# Mutating a minibinder against a bacterial SRPBCC domain protein

The starting design was a 78-residue minibinder that laid two helices against a bacterial ligand-binding SRPBCC domain-containing protein.

Target sequence: MRLYFSTLVSCSINEVWEKFDQDLFLALTPPFPPVRLLRFDGCQQGDEVHLELGFWPLQQSWVSLITSQQTSTEKIVFVDEGQRLPFFLRSWRHEHRLEQQKDHTIIIDAIEYHAPIRPLEWSLWPILWWQFRYRQPVYRRYFNKE

Starting binder: DLMAFLKFMERVFKRLIKLIKRLIKETKEKLRKHGGTMSKEGRRKLKKDLEDYKIAKEAAIELLAEVKMAQARVRAQQ

Co-folded model of the target and the binder:
Amino acid sequence: MRLYFSTLVSCSINEVWEKFDQDLFLALTPPFPPVRLLRFDGCQQGDEVHLELGFWPLQQSWVSLITSQQTSTEKIVFVDEGQRLPFFLRSWRHEHRLEQQKDHTIIIDAIEYHAPIRPLEWSLWPILWWQFRYRQPVYRRYFNKE
Amino acid sequence: DLMAFLKFMERVFKRLIKLIKRLIKETKEKLRKHGGTMSKEGRRKLKKDLEDYKIAKEAAIELLAEVKMAQARVRAQQ
């Protein structure tokens, strides 16, 4: 299944990209499920992110690899793909895209995931939708000027 | 509202568990009644479906438990 989110922020692409770091990733985590960040290399190809998700004793491991990164003056794209996922996911691909629009930037989160069976895959969709919808006001708080 | 969303997800996972339990029962019955007369490919598919259903049932039970723990955490913060 797929999800797609776009968020317009009043910063240049370079200002946004400079802050695509560990602090931003922690700020983007929703209050549910609990997230423990174990490793964050960065957003370059070959970089890894290691997470522990969920309440004790039901914690699950998540390892993502940045499989590609492309940078230009008006567009930055990087893709993370699940290398080790919670057992209820078969695959995970998250495209992160930044697009310059004058003095603004569009931040895009494009997700594709699969589960062992389609009814479980559909049941996960509202959780993932809520988690990624939650990121939009966080991006605005981080990057918009009052 | 986060609590309203968590209550909605509790209902979703409870219904999912009931559906998967039914799918497991039906798949086991098909294998028991027709396993000797179906094609090798047909029997292999049903056995694979059964394994995926068992994994999905365990997943739904754990996700339901996580949702209930999240509800308890929200109540404790009120």
């Amino acid at each position: 299944m797929r999800l797609y989110f776009s968020t317009l922020v009043s910063c240049s692409i370079n200002e946004v990209w400079e802050k695509f770091d560990q602090d931003l990733f922690l700020a983007l985590t929703p209050p549910f499920p609990p997230v423990r960040l174990l490793r964050f290399d960065g957003c370059q190809q070959g970089d890894e992110v290691h997470l522990e998700l969920g309440f004790w004793p039901l914690q699950q491991s998540w390892v993502s690899l940045i499989t590609s990164q492309q940078t230009s003056t008006e567009k930055i794209v990087f893709v993370d793909e699940g290398q080790r996922l919670p057992f209820f996911l078969r695959s995970w691909r998250h495209e992160h895209r930044l697009e310059q629009q004058k003095d603004h930037t569009i931040i895009i989160d494009a997700i594709e995931y699969h589960a062992p069976i389609r009814p479980l895959e559909w049941s996960l969709w509202p959780i993932l939708w809520w988690q990624f919808r939650y990121r939009q006001p966080v991006y605005r708080r981080y990057f918009n000027k009052e | 509202d986060l609590m309203a969303f968590l209550k909605f997800m509790e209902r979703v996972f409870k219904r999912l568990i009931k559906l998967i339990k039914r799918l497991i029962k039906e798949t086991k019955e098909k294998l028991r009644k027709h396993g000797g007369t179906m094609s090798k490919e047909g029997r292999r598919k049903l056995k694979k479906d059964l394994e995926d259903y068992k994994i999905a049932k365990e997943a739904a039970i754990e996700l339901l438990a996580e949702v209930k723990m999240a509800q308890a955490r929200v109540r404790a913060q009120q």

Binder helix 1 ran hydrophobic side chains along the target from Ile117 to Trp130. Helix 2 covered target Phe87 and Phe88 and reached the target loop bearing Phe55 and Leu58. All structures and changes in binding were computed, not measured. Each variant was made from the best binder so far, called the reference, and compared with it.

## 1. Ile20Asn + Glu62Asp

Ile20Asn + Glu62Asp greatly weakened predicted affinity. Ile20 had rested on target Ile117, and Glu62 on target Leu58 and Phe87. The variant could not be placed reliably; added polarity at 20, shorter reach at 62, or both may have been responsible.

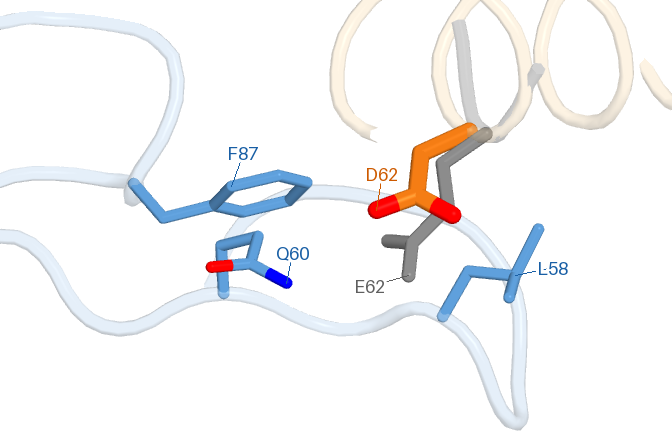
Glu62Asp overlaid on the reference pose, with the old side chain gray, the new one orange, and target Leu58, Gln60 and Phe87 blue. These views use one predicted model apiece and draw its polar contacts as dashes; the description keeps to bonds found in a majority of the models.

## 2. Asp52Ala

Once Asp52Ala was introduced, predicted binding became much weaker. Asp52 had formed a salt bridge with target Arg90. Alanine cannot pair with that charge, which may explain why no dependable pose emerged.

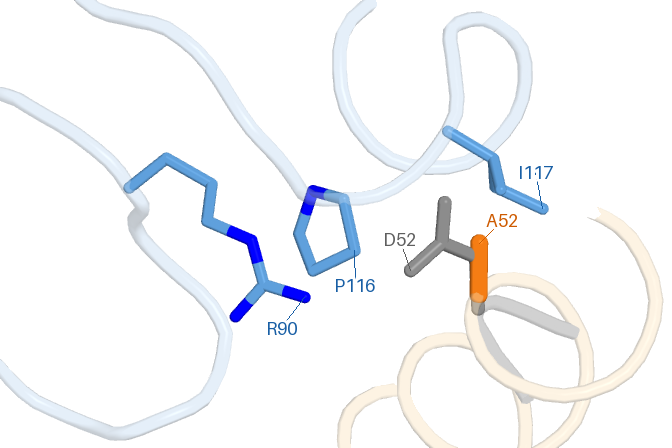
Asp52Ala overlaid on the reference pose, with target Arg90, Pro116 and Ile117.

## 3. Val67Leu

Val67Leu yielded a binder expected to grip far less firmly. Val67 had only grazed target Phe32. Leucine found no stable contact and the binder sat differently, suggesting that the larger side chain did not suit the original arrangement.

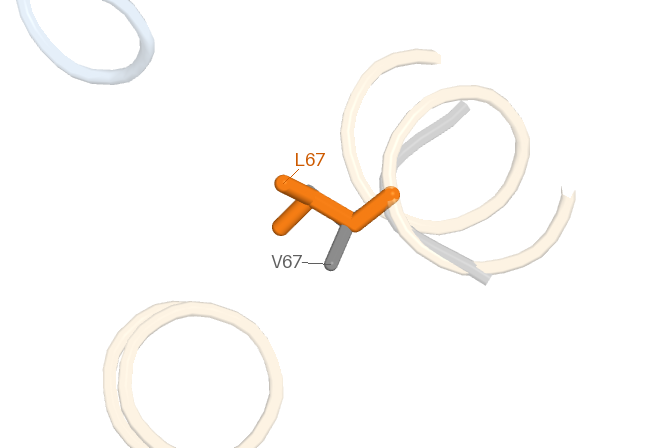
Val67Leu, with the reference overlaid on the new pose and no target residue near enough to draw.

## 4. Leu63Met

Leu63Met rendered the modelled binder far less sticky toward the target. Leu63 had nestled against target Phe88 and Leu124. With methionine the pose was uncertain, perhaps because a flexible, unbranched chain filled that hydrophobic site poorly.

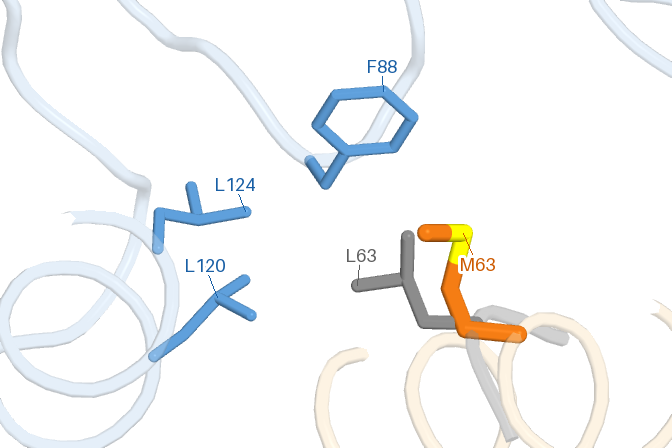
Leu63Met with target Phe88, Leu120 and Leu124.

## 5. Phe13Gln

Predicted affinity for Phe13Gln went down. The ring had lain against target Ser123 and Ile127, whereas glutamine hydrogen-bonded to that serine. Neither this bond nor a new contact between binder Ala59 and target Leu120 seemed to repay the lost packing.

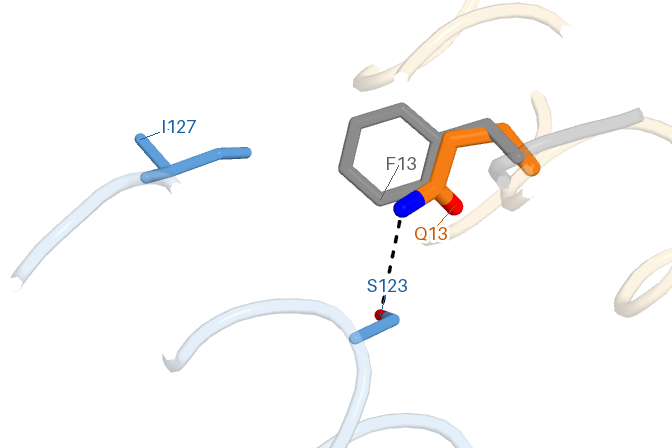
Phe13Gln with target Ser123 and Ile127.

## 6. Arg73Trp

Arg73Trp was predicted to leave the design about as able to bind. Tryptophan kept arginine's contact with target Phe55 and added target Pro31 and Phe32. Possibly offsetting this, binder Lys48 approached the like-charged target Arg90, and binder Phe8 left target Pro126.

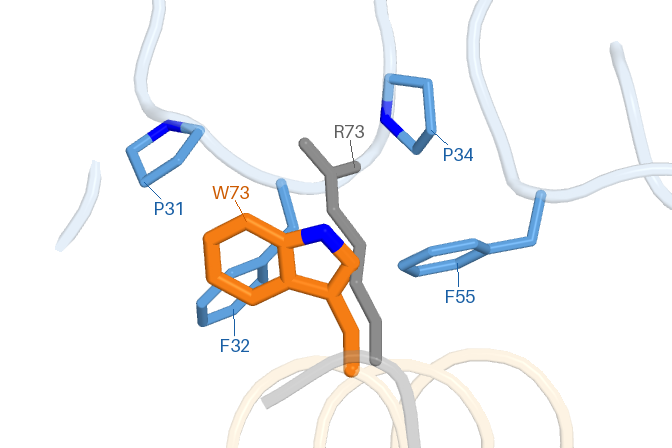
Arg73Trp with target Pro31, Phe32, Pro34 and Phe55.

## 7. Ala70Val

Ala70Val sharply reduced computed affinity. Both residues touched target Phe32 and Phe55, and although binder Phe8 left target Pro126, Arg73Trp had tolerated that. The contacts explained little; branched valine may have crowded the rings.

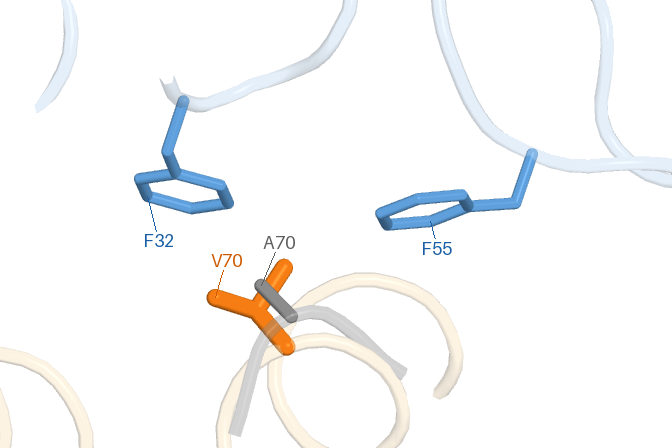
Ala70Val with target Phe32 and Phe55.

## 8. Leu19Glu

With Leu19Glu, the design became a much weaker binder in the prediction. Leu19 had covered target Pro119, and the variant had no convincing pose. A carboxylate is probably costly to hold against that nonpolar ring.

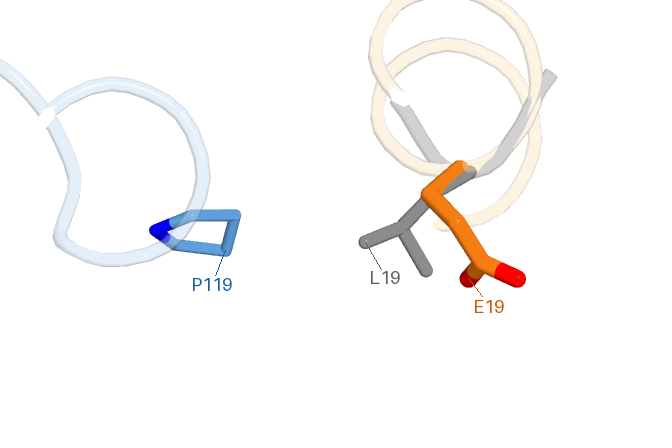
Leu19Glu overlaid on the reference pose, with target Pro119.

## 9. Ala59Leu

Ala59Leu gave a far looser predicted grip. Ala59 had fitted against target Phe87 and Phe88. No reliable pose was found with leucine, which likely needed more room than the rings allowed.

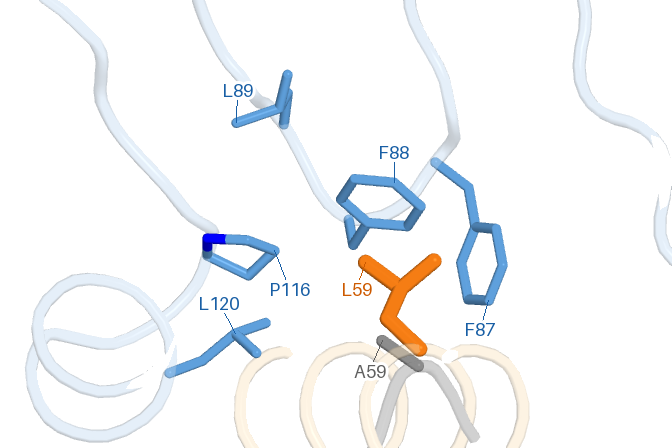
Ala59Leu overlaid on the reference pose, with target Phe87, Phe88, Leu89, Pro116 and Leu120.

## 10. Met69Ala

Met69Ala made the binder much less sticky in the model. Methionine had reached target Phe55 and Leu58; alanine held no lasting contact, and binder Glu62 also lost target Leu58. A long side chain appeared necessary to cover this loop.

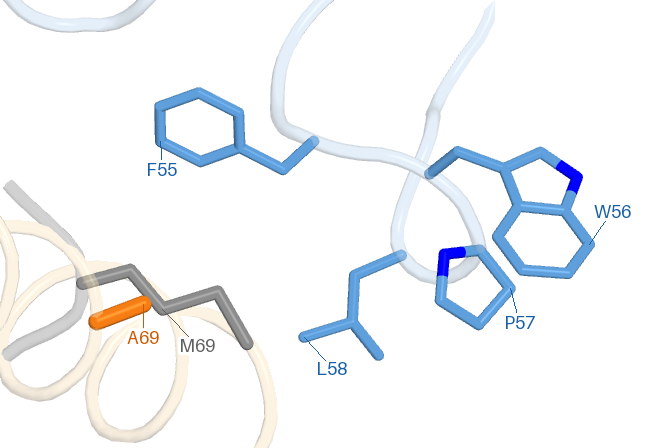
Met69Ala with target Phe55, Trp56, Pro57 and Leu58.

## 11. Val12Ile + Asp52Glu

Predicted affinity for Val12Ile + Asp52Glu fell. Position 12 still touched target Ser123, and position 52 kept its salt bridge to target Arg90. The contacts did not explain the decline, and neither mutation was tested alone.

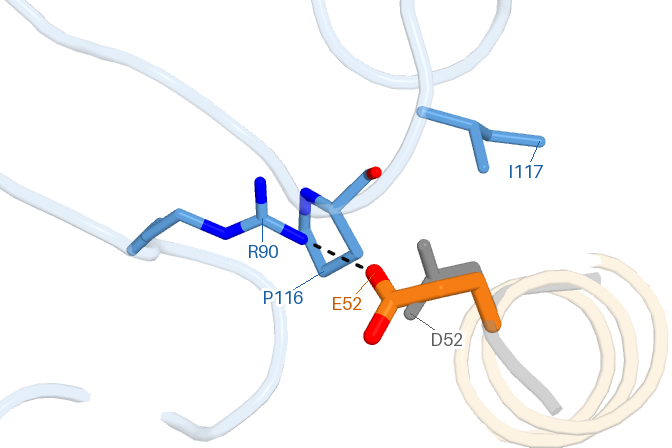
Asp52Glu with target Arg90, Pro116 and Ile117.

## 12. Glu66Gln

Glu66Gln was predicted to leave the design better able to bind, and it became the reference. Glu66 had lain against target Gly54, Phe55 and Leu58, hydrogen-bonding to the Phe55 backbone. Glutamine kept that bond and traded packing on target Leu58 for a bond to its backbone. An amide can donate as well as accept hydrogen bonds, which probably suited this loop.

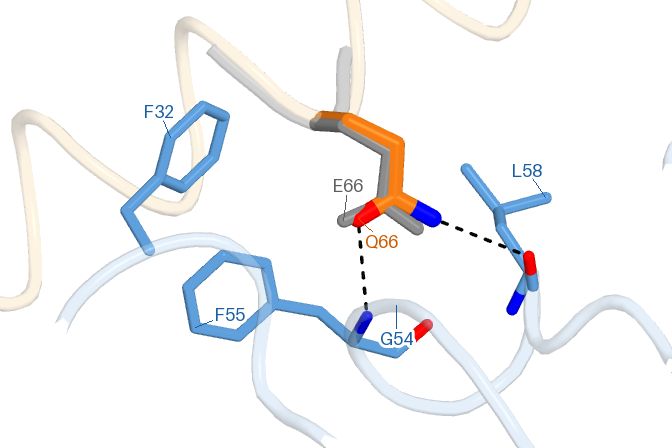
Glu66Gln with target Phe32, Gly54, Phe55 and Leu58.

## 13. Glu62Tyr + Ala70Gly

Glu62Tyr + Ala70Gly improved predicted affinity, and both were carried forward with Gln66. In the reference, Glu62 had touched target Leu58 and Phe87 and hydrogen-bonded to target Gln60. Tyrosine packed against all of these plus target Phe88, and bonded to the target Leu58 backbone. Gly70 only brushed target Phe32 and Phe55, where alanine had packed. Broader aromatic coverage, extra room at 70, or both could have helped.

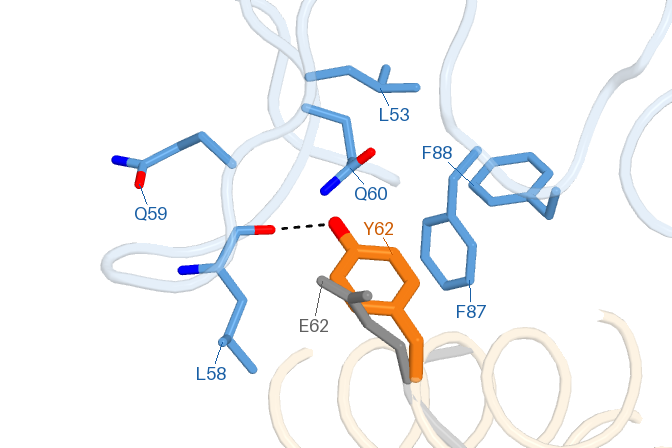
Glu62Tyr with target Leu58, Gln60, Phe87 and Phe88.

## 14. Leu2Phe + Leu63Ile

Once Leu2Phe + Leu63Ile was introduced, predicted binding was neither clearly tighter nor weaker, and the reference stayed. Position 2 kept target Trp130 and exchanged target Pro31 for Phe32. Ile63 kept target Phe88 but lost target Leu124, while binder Phe8 left target Pro126. Enough hydrophobic coverage apparently remained.

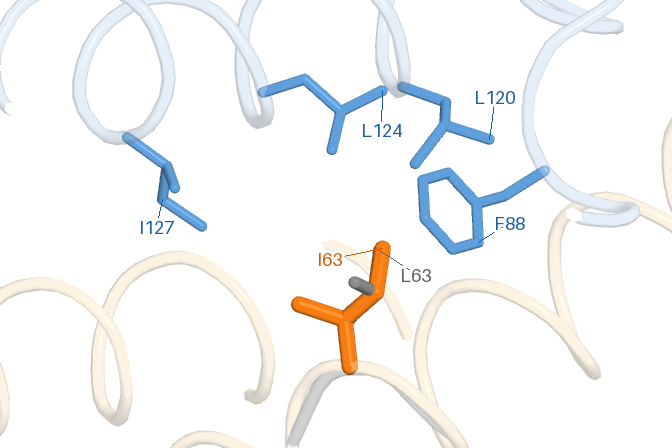
Leu63Ile with target Phe88, Leu120, Leu124 and Ile127.

## 15. Phe13Tyr + Glu58Ile

Phe13Tyr + Glu58Ile yielded a binder expected to grip about as firmly, and was not kept. Tyrosine preserved the packing on target Ser123 and Ile127 and added hydrogen bonds to that serine's side chain and backbone. Position 58 still touched target Phe87, while binder Phe8 lost target Pro126. Set beside Phe13Gln, this suggested that the ring mattered more than hydrogen bonding.

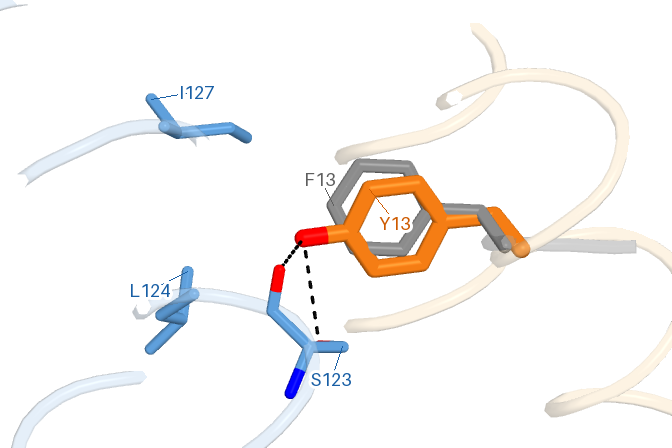
Phe13Tyr with target Ser123, Leu124 and Ile127.

## 16. Tyr62Phe + Val67Pro

Tyr62Phe + Val67Pro rendered the modelled binder less sticky. Phenylalanine retained tyrosine's packing but, lacking the hydroxyl, lost the bond to the target Leu58 backbone. Proline, like valine, skimmed target Phe32, and binder Gln66 stopped packing against target Gly54 and Phe55. The missing bond, a proline-distorted helix, or both could have been the cause.

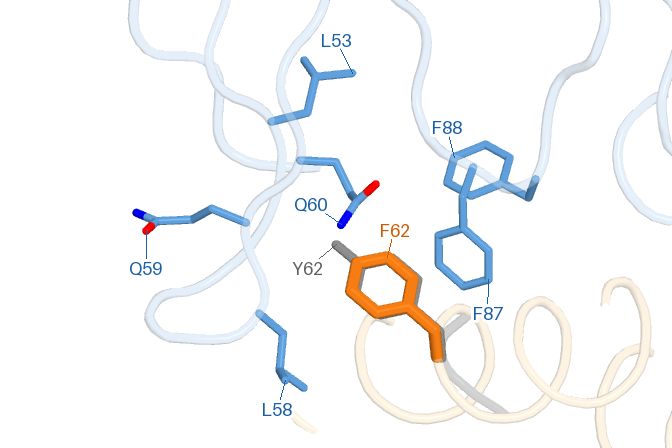
Tyr62Phe with target Leu58, Gln60, Phe87 and Phe88.

## 17. Met9Gln

Predicted affinity for Met9Gln stayed about the same, so methionine was retained. It had touched target Pro126 and Ile127. Glutamine kept the latter and bonded to the target Ser123 backbone, apparently an even trade.

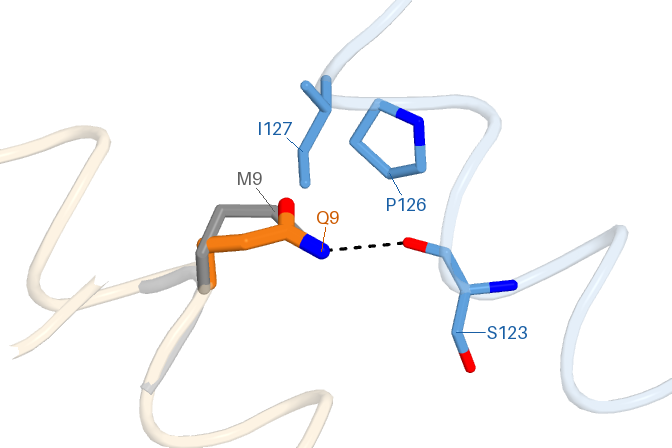
Met9Gln with target Ser123, Pro126 and Ile127.

## 18. Glu58Tyr

Glu58Tyr was expected to leave the design roughly as able to bind, and was not adopted. Glutamate had leaned on target Phe87, while tyrosine hardly met it, suggesting that this contact contributed little.

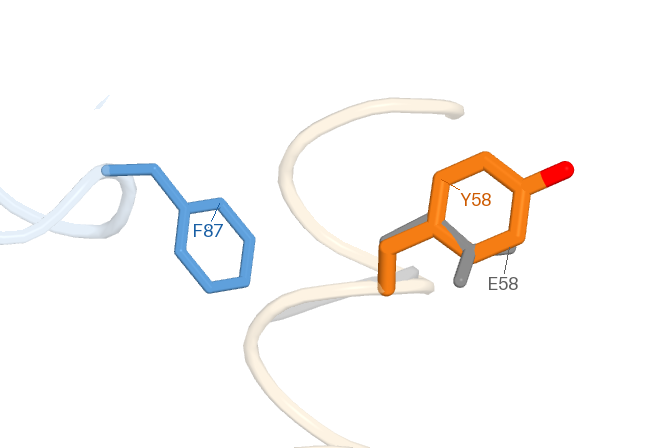
Glu58Tyr with target Phe87.

## The overall best design

The best design carried Glu62Tyr + Glu66Gln + Ala70Gly. Its predicted binding was far better than the starting design's, and its interface was modelled with confidence.

Final binder: DLMAFLKFMERVFKRLIKLIKRLIKETKEKLRKHGGTMSKEGRRKLKKDLEDYKIAKEAAIYLLAQVKMGQARVRAQQ

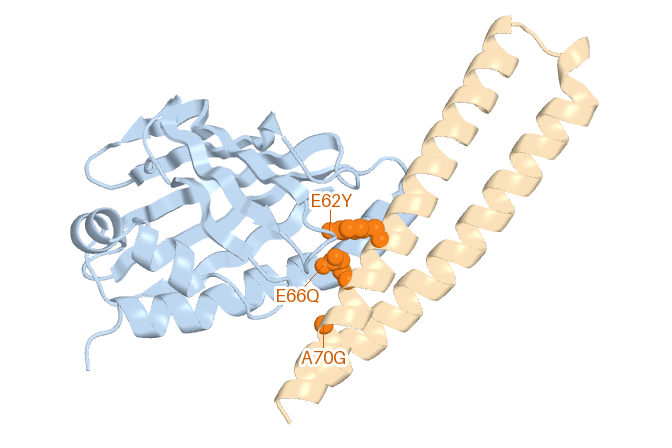
The final complex, with the target pale blue, the binder pale orange, and Glu62Tyr, Glu66Gln and Ala70Gly marked by orange spheres.

## What this target wants

The predictions favored a largely hydrophobic helix 1, with an aromatic ring at binder position 13 against target Ser123 and Ile127, and leucine at 19 over target Pro119. On helix 2, they favored a branched hydrophobic residue at 63 against target Phe88 and a long one at 69 against target Phe55 and Leu58. The gains came in variants that combined packing with hydrogen bonds to that target loop's backbone, through glutamine at 66 and tyrosine at 62, the latter introduced together with glycine at 70.

Binder positions 59 and 70 fared best small, while 9, 58 and 73 tolerated the replacements tried. Aspartate was preferred at 52 in the starting design, although its salt bridge to target Arg90 was absent from the final model. The predictions argued against more bulk at 59, 67 or 70, a negative charge at 19, trimming 69, and giving up the ring at 13 for a hydrogen bond.